# Minibinder mutations against an HTH tetR-type domain

The target is a bacterial HTH tetR-type domain-containing protein.

Target sequence: MGRSDARRNRERLLEAATAAFTEHGAAASLESIARDAGVGIGTLYRHFPNREALVEAIYRAELAEVAEAAGQLLGRHPPTTALRRWMDRYASFVAAKRGMAESLQAIFDSGAMEPSQTRDSIVGAVELLLRAGADDGSLRADVRADDVVSSLIGIFLVSGSPEQTGRMLDLLVAGVSAT

Starting binder: GDDERAAIRKLVAEANFFMYEASLMSDEEFEGVYDYWMAEARRRFGDNPEALAALRRIYRKYKREMRERARQ

Predicted complex (target, then binder):
């Protein structure tokens, strides 16, 4: 199997698996995931030897997407808007991981995820957004990125609805906006 | 019952995720998130020993990891 075919199969499998874990949780079937991706079950196992490897790959891919979104959003929007839309991407990431929490538990328990890499990805994305806003005067220059991330975690932890989350994110953006 | 144990497993797994995330930030945030989940477990399941013990195990695990990172 060629490199581009293998990369496309891997991407299709991750997309199908994300959808299946989101919809069915622990009941998600590896066989139905392979079917939905249009690949054989043998191909799935060559890419992901077990359920845990598939779950870890989803987590890493989605983390990378969230981290990359900051630069992409800055390419299309002013820093304040980019920050607010990035918060929506991070909220979606957190919500998806809550839905997969039992599947993720073994990975976190084993210590397989490198803590500094995860922290650097999320805090680094916020640092990029805050710096851009400080540079153009739209965001405060005295805000620490890790305080913003901590505030977001608190919001996602306690919010009871997407509507409440949205209102709380609006408040946070207002708080870091330049006066 | 079986429904309650399933609910406890889901709460503990969710707590594990949030405590992992908080452990990356600061001691203060981690302690706050831990306190939140202990209170949530008590609110949902009372003083259920399985739930509280599971949360304490997660707390000790991440505190150990946080201390190890601080020494590097």
């Amino acid at each position: 199997m060629g490199r581009s075919d293998a990369r496309r199969n891997r991407e299709r499998l991750l997309e199908a698996a994300t959808a299946a874990f989101t919809e069915h949780g622990a009941a998600a079937s590896l066989e139905s995931i392979a079917r939905d991706a249009g690949v054989g079950i043998g191909t799935l196992y060559r890419h992901f030897p077990n359920r845990e490897a598939l779950v870890e790959a989803i987590y890493r891919a989605e983390l990378a997407e969230v981290a990359e979104a900051a630069g992409q959003l800055l390419g299309r929007h002013p820093p304040t808007t980019a920050l607010r839309r990035w918060m929506d991407r991070y909220a979606s990431f957190v919500a998806a991981k809550r839905g997969m929490a039992e599947s993720l538990q073994a990975i976190f328990d084993s210590g397989a995820m490198e803590p500094s890499q995860t922290r650097d990805s999320i805090v680094g994305a916020v640092e990029l957004l805050l710096r851009a806003g400080a540079d153009d005067g739209s965001l405060r220059a005295d805000v620490r990125a890790d305080d913003v991330v901590s505030s977001l975690i608190g919001i996602f932890l306690v919010s009871g609805s997407p509507e409440q989350t949205g209102r709380m994110l609006d408040l946070l953006v207002a708080g870091v906006s330049a006066t | 019952g079986d429904d309650e144990r399933a609910a406890i497993r889901k709460l503990v797994a969710e707590a594990n995720f949030f405590m992992y995330e908080a452990s990356l930030m600061s001691d203060e945030e981690f302690e706050g998130v831990y306190d939140y989940w202990m209170a949530e477990a008590r609110r949902r399941f009372g003083d259920n020993p399985e739930a509280l013990a599971a949360l304490r195990r997660i707390y000790r695990k991440y505190k150990r990891e946080m201390r190890e990172r601080a020494r590097q």

All structures and outcomes here are computed predictions, not laboratory measurements.

## Round 1: N16H

Problem: What does N16H do in the binder's first helix?

Solution: Predicted binding is unchanged. Asparagine hydrogen-bonds to target D109, while histidine rests against target Q105 and F108, apparently an even trade. The starting design remains the current lead.

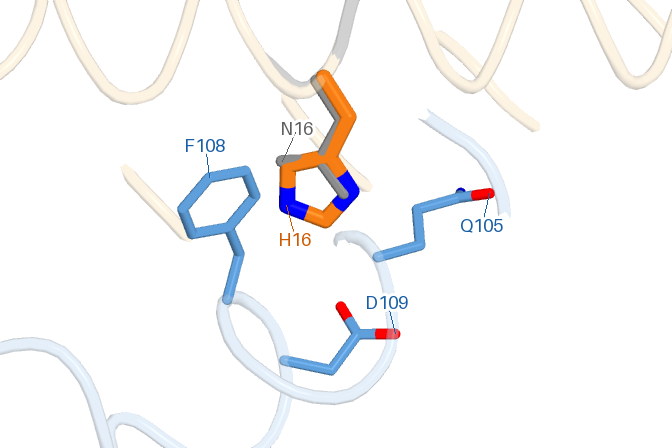
N16H beside Q105, F108 and D109, with the old side chain gray, the new one orange and target residues blue. Here and below, any dashes link polar atoms that lie close in one sampled model; the text counts only contacts that most of the models share.

## Round 2: E14A

Problem: What happens when E14A removes a charge from helix 1?

Solution: Predicted binding is sharply reduced. Alanine cannot replace glutamate's salt bridge to target R98. That pairing may anchor the helix, though the variant has no reliable bound structure to inspect.

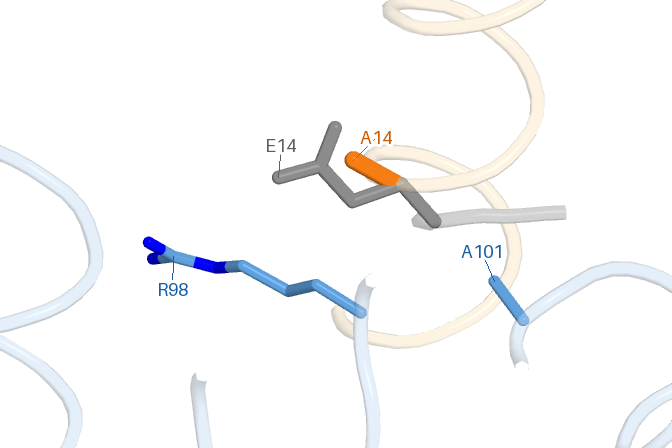
E14A with target R98 and A101.

## Round 3: F18A

Problem: How does F18A, one turn along, fare?

Solution: It is expected to hurt badly. Phenylalanine lies against target R98, F156 and L157, a surface alanine is probably too small to cover. The variant's placement is uncertain.

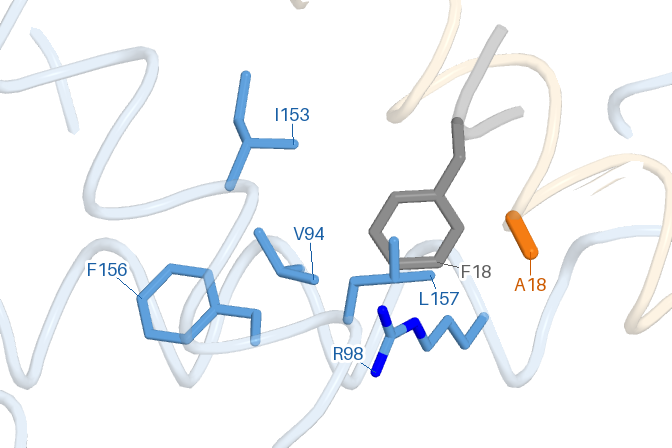
F18A with target R98, F156 and L157.

## Round 4: E14D and K61H

Problem: What if E14D is paired with K61H in helix 3?

Solution: Predicted binding is greatly reduced, with no dependable complex. The shorter aspartate may not reach target R98, while histidine may lose lysine's hydrogen bond to the target F108 backbone and its contact with D109. Either could be responsible.

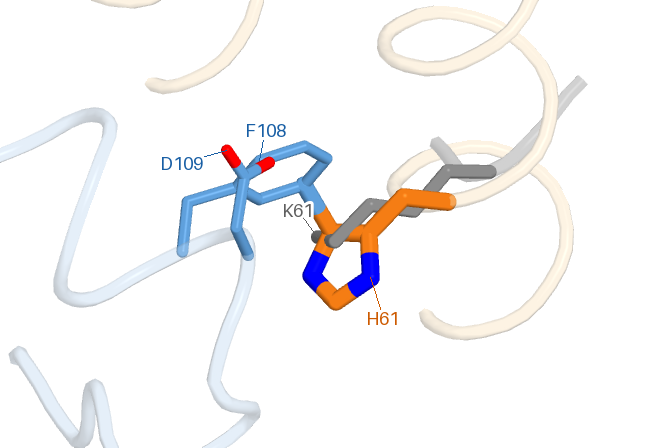
K61H with target F108 and D109.

## Round 5: F17D and F18W

Problem: How do the helix 1 neighbors F17D and F18W perform together?

Solution: The variant is expected to be a much weaker binder. Aspartate puts charge where a ring meets target K97 and F108, and tryptophan may crowd the neighboring site. With two mutations and no trustworthy structure, the cause stays open.

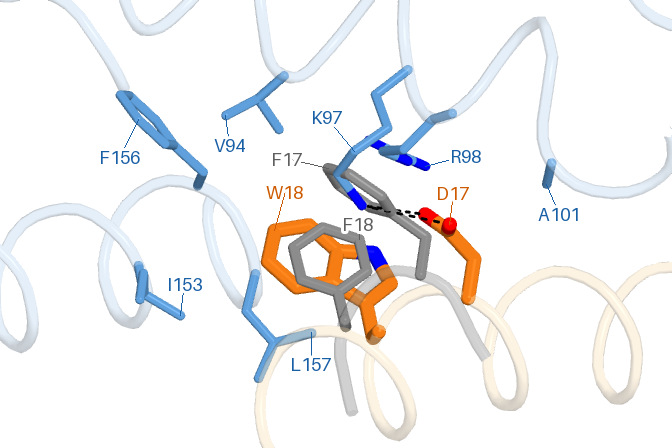
F17D and F18W with target K97, R98, F156 and L157.

## Round 6: E14K and L24G

Problem: What comes of E14K plus L24G in helix 1?

Solution: Predicted binding is steeply reduced, and the binder's position is unclear. Lysine probably repels target R98. Glycine removes the side chain touching target P115, T118 and R119, and may also loosen the helix.

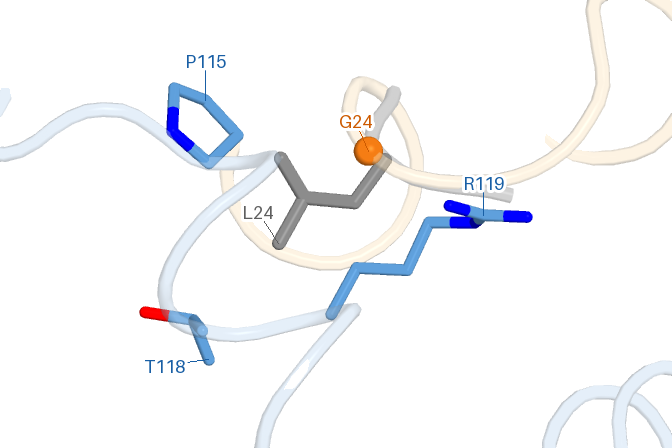
L24G with target P115, T118 and R119.

## Round 7: F17Y and R67E

Problem: What about F17Y alongside R67E in helix 3?

Solution: Predicted binding is improved, making this the current lead. Tyrosine keeps phenylalanine's packing against target K97 and F108, while neither residue at binder position 67 steadily touches the target. The contacts don't explain the gain or single out either mutation.

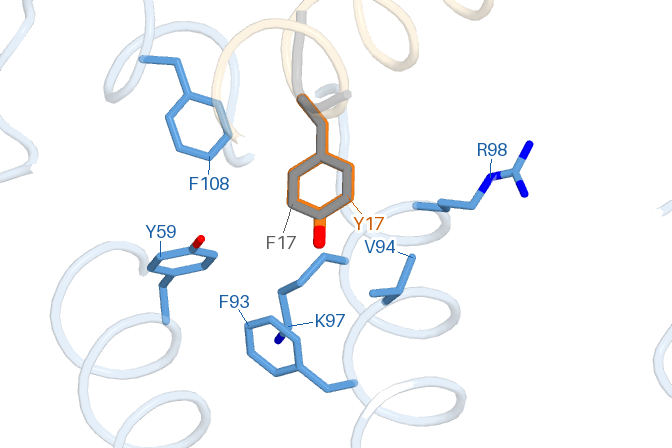
F17Y with target Y59, V94, K97 and F108.

## Round 8: E21L

Problem: How does E21L, exchanging charge for hydrocarbon in helix 1, compare?

Solution: It is expected to help greatly and joins the current lead. Glutamate hydrogen-bonds to target Y59 and Y90 in the starting design, but after round 7 only grazes them, F93 and I153. Leucine settles against target I153, as does binder M25. This largely nonpolar patch probably favors leucine because burying a poorly paired charge is costly.

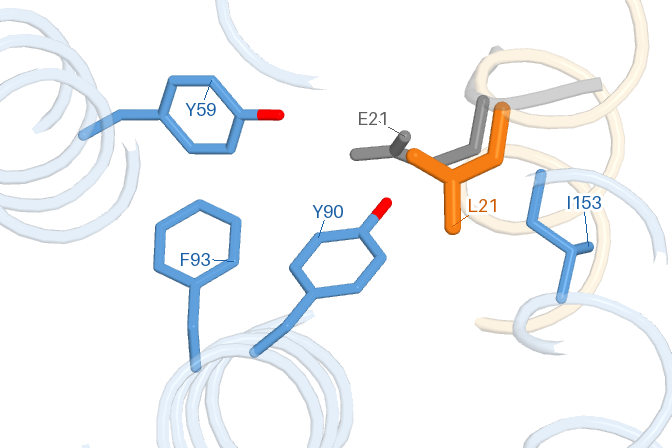
E21L with target Y59, Y90, F93 and I153.

## Round 9: Y17L

Problem: What happens when Y17L removes the ring at position 17?

Solution: Predicted binding is about the same, so tyrosine stays. In the current lead it touches target Y59, V94, K97 and F108. Leucine keeps the latter two and adds R98, while binder L21 loses target I153. Hydrophobic bulk seems sufficient here.

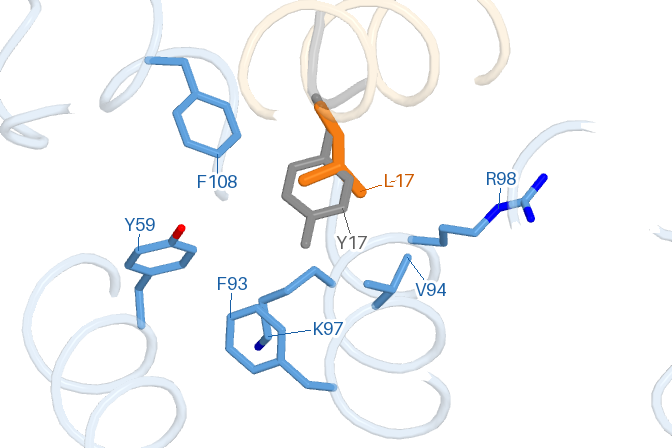
Y17L with target Y59, V94, K97, R98 and F108.

## Round 10: N16H and M25Y

Problem: How does N16H combine with M25Y in helix 1?

Solution: Predicted binding is unchanged, and neither is kept. Histidine trades the hydrogen bond to target D109 for one to Q105. Tyrosine retains methionine's contacts with target V149 and I153 and exchanges D146 for R119 and V123. Binder Y20 and L24 lose some packing, perhaps offsetting any gain.

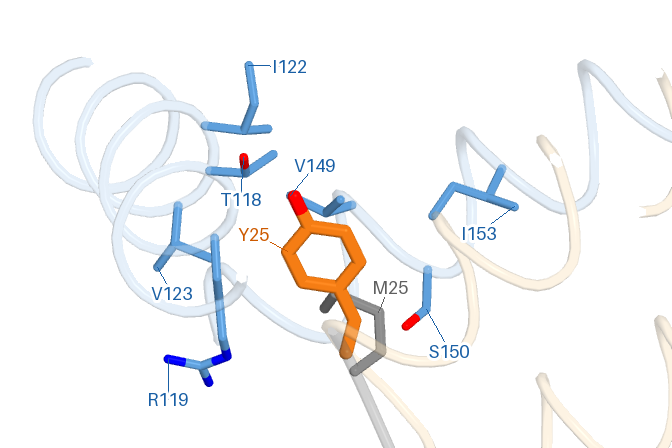
M25Y with target R119, V123, V149 and I153.

## Round 11: A13Y and E14W

Problem: What do two aromatic mutations, A13Y and E14W, do in helix 1?

Solution: They are expected to hurt severely, leaving no credible bound arrangement. Tyrosine may not fit where alanine meets target A101 and E102, and tryptophan cannot form the salt bridge to target R98.

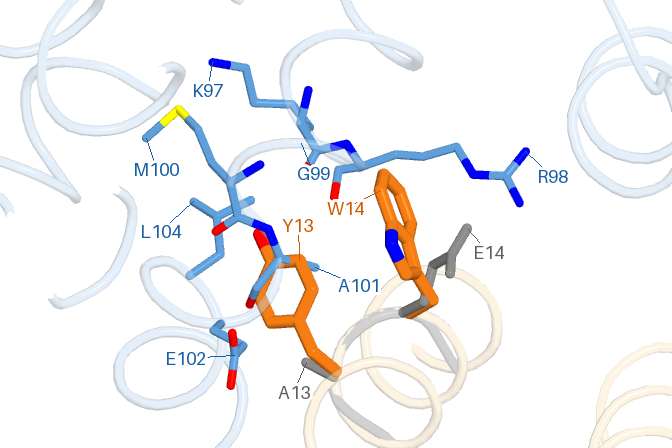
A13Y and E14W laid onto the earlier design's pose, with target R98, A101 and E102.

## Round 12: L21Y

Problem: How does position 21 respond to L21Y?

Solution: The variant is expected to be a far weaker binder. Tyrosine touches target T118 instead of I153. Binder F18, M25 and R69 lose target F156, I153 and P115 respectively, though the first two find other partners. The larger, more polar side chain may disturb the surrounding fit.

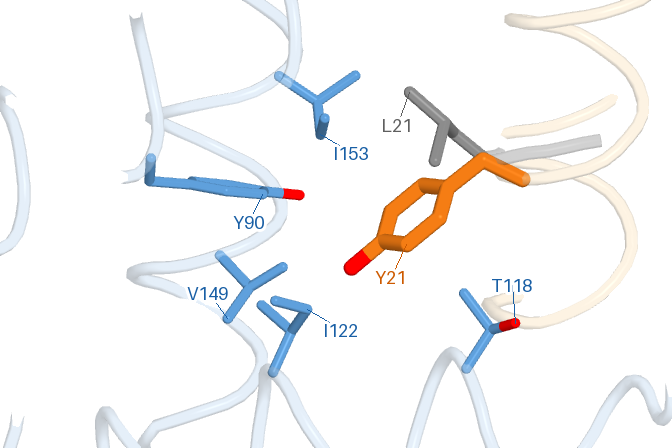
L21Y with target Y90, T118 and I153.

## Round 13: L24Q

Problem: What follows when L24Q adds polarity late in helix 1?

Solution: Predicted binding holds steady, and leucine stays. Glutamine preserves packing against target P115 and R119 and the backbone hydrogen bond to R119, swapping T118 for S116. Binder Y20 gains hydrogen bonds to the target backbone, while binder R69 loses target P115.

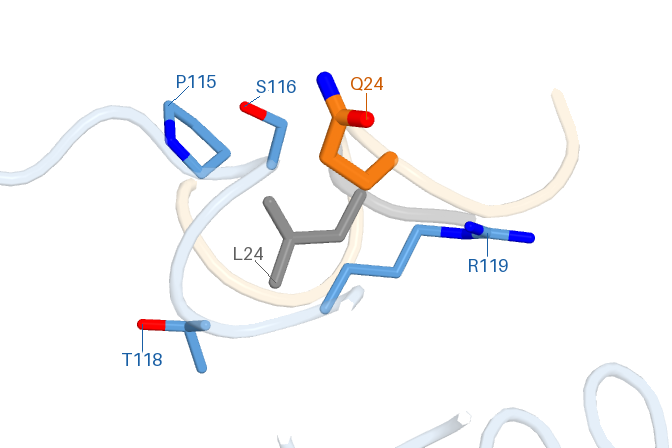
L24Q with target P115, S116, T118 and R119.

## Round 14: K61R

Problem: What does K61R change in helix 3?

Solution: Predicted binding is unchanged, so lysine remains. Arginine gives up the hydrogen bond to the target F108 backbone and forms a salt bridge with target D109, seemingly of similar value.

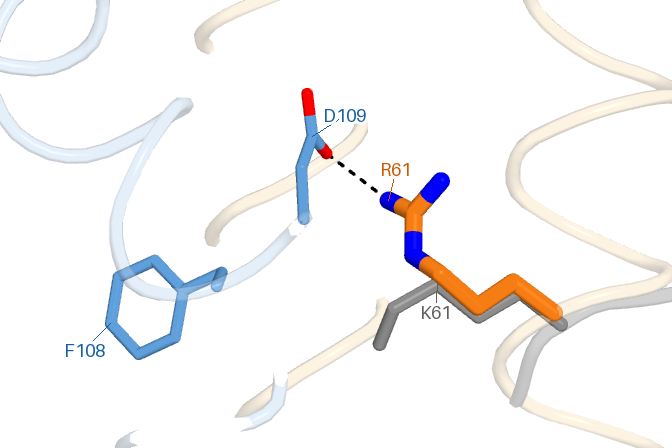
K61R with target F108 and D109.

## Round 15: E29L

Problem: How does E29L in helix 2 fare?

Solution: It is expected to help and enters the current lead. Leucine loses glutamate's hydrogen bond to target S150 but still touches that residue and also reaches I153. Binder M25 shifts from target I153 to V123. Nonpolar coverage here seems worth more than the hydrogen bond.

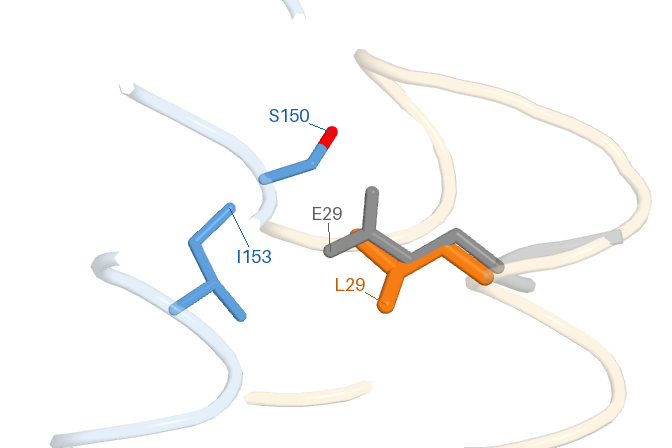
E29L with target S150 and I153.

## Round 16: L21M and Y62R

Problem: What results from L21M together with Y62R in helix 3?

Solution: Predicted binding stays level, and neither is carried forward. Methionine keeps target I153 and adds V94. Where tyrosine only brushes target F108, arginine takes over binder K61's hydrogen bond to its backbone and pairs with target D109. These extra contacts bring no evident benefit.

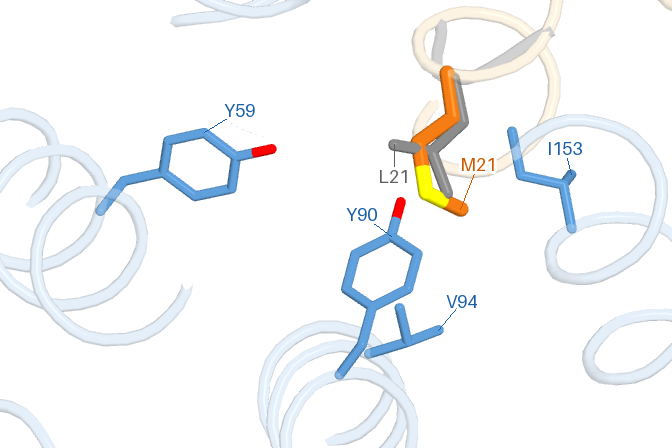
L21M with target Y59, Y90, V94 and I153.

## Round 17: Y20R

Problem: What is the effect of Y20R in helix 1?

Solution: Predicted binding is reduced, so tyrosine stays. Arginine keeps the contact with target F108 and hydrogen bond to T118, adding one to Y59, but loses M113. Binder Y17 also loses target Y59 and V94, suggesting that the lost packing outweighs the new bond.

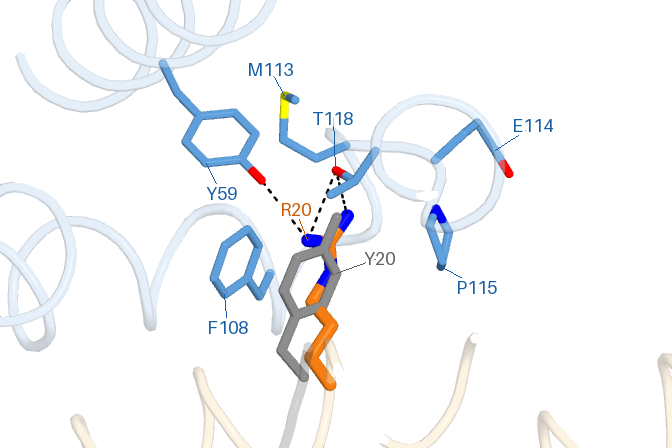
Y20R with target Y59, F108, M113 and T118.

## The design with F17Y, E21L, E29L and R67E

The best design overall comes from round 15 and is expected to be a much stronger binder than the starting one.

Final sequence: GDDERAAIRKLVAEANYFMYLASLMSDELFEGVYDYWMAEARRRFGDNPEALAALRRIYRKYKREMEERARQ

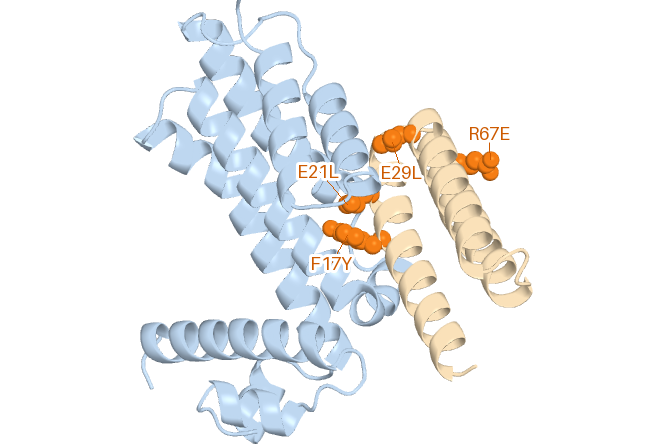
The final complex, with the target pale blue, the binder pale orange and side chains differing from the start as orange spheres.

## What this target wants

The predictions favor an interface carried by the binder's first helix. Its clearest anchors are E14, paired with target R98, and F18, against target F156 and L157. They also favor leucines at binder positions 21 and 29 around target I153, tyrosine or leucine at 17, and tyrosine over arginine at 20. Methionine appears acceptable at 21, and positions 16, 24, 25 and 61 tolerate some substitutions that keep them in contact.

The predictions argue against alanine at binder positions 14 or 18, and glutamate or tyrosine at 21. Every variant lacking E14 fares badly. Bulk at 13, aspartate at 17, tryptophan at 18, glycine at 24 and histidine at 61 also warrant caution, though each appears only alongside another mutation.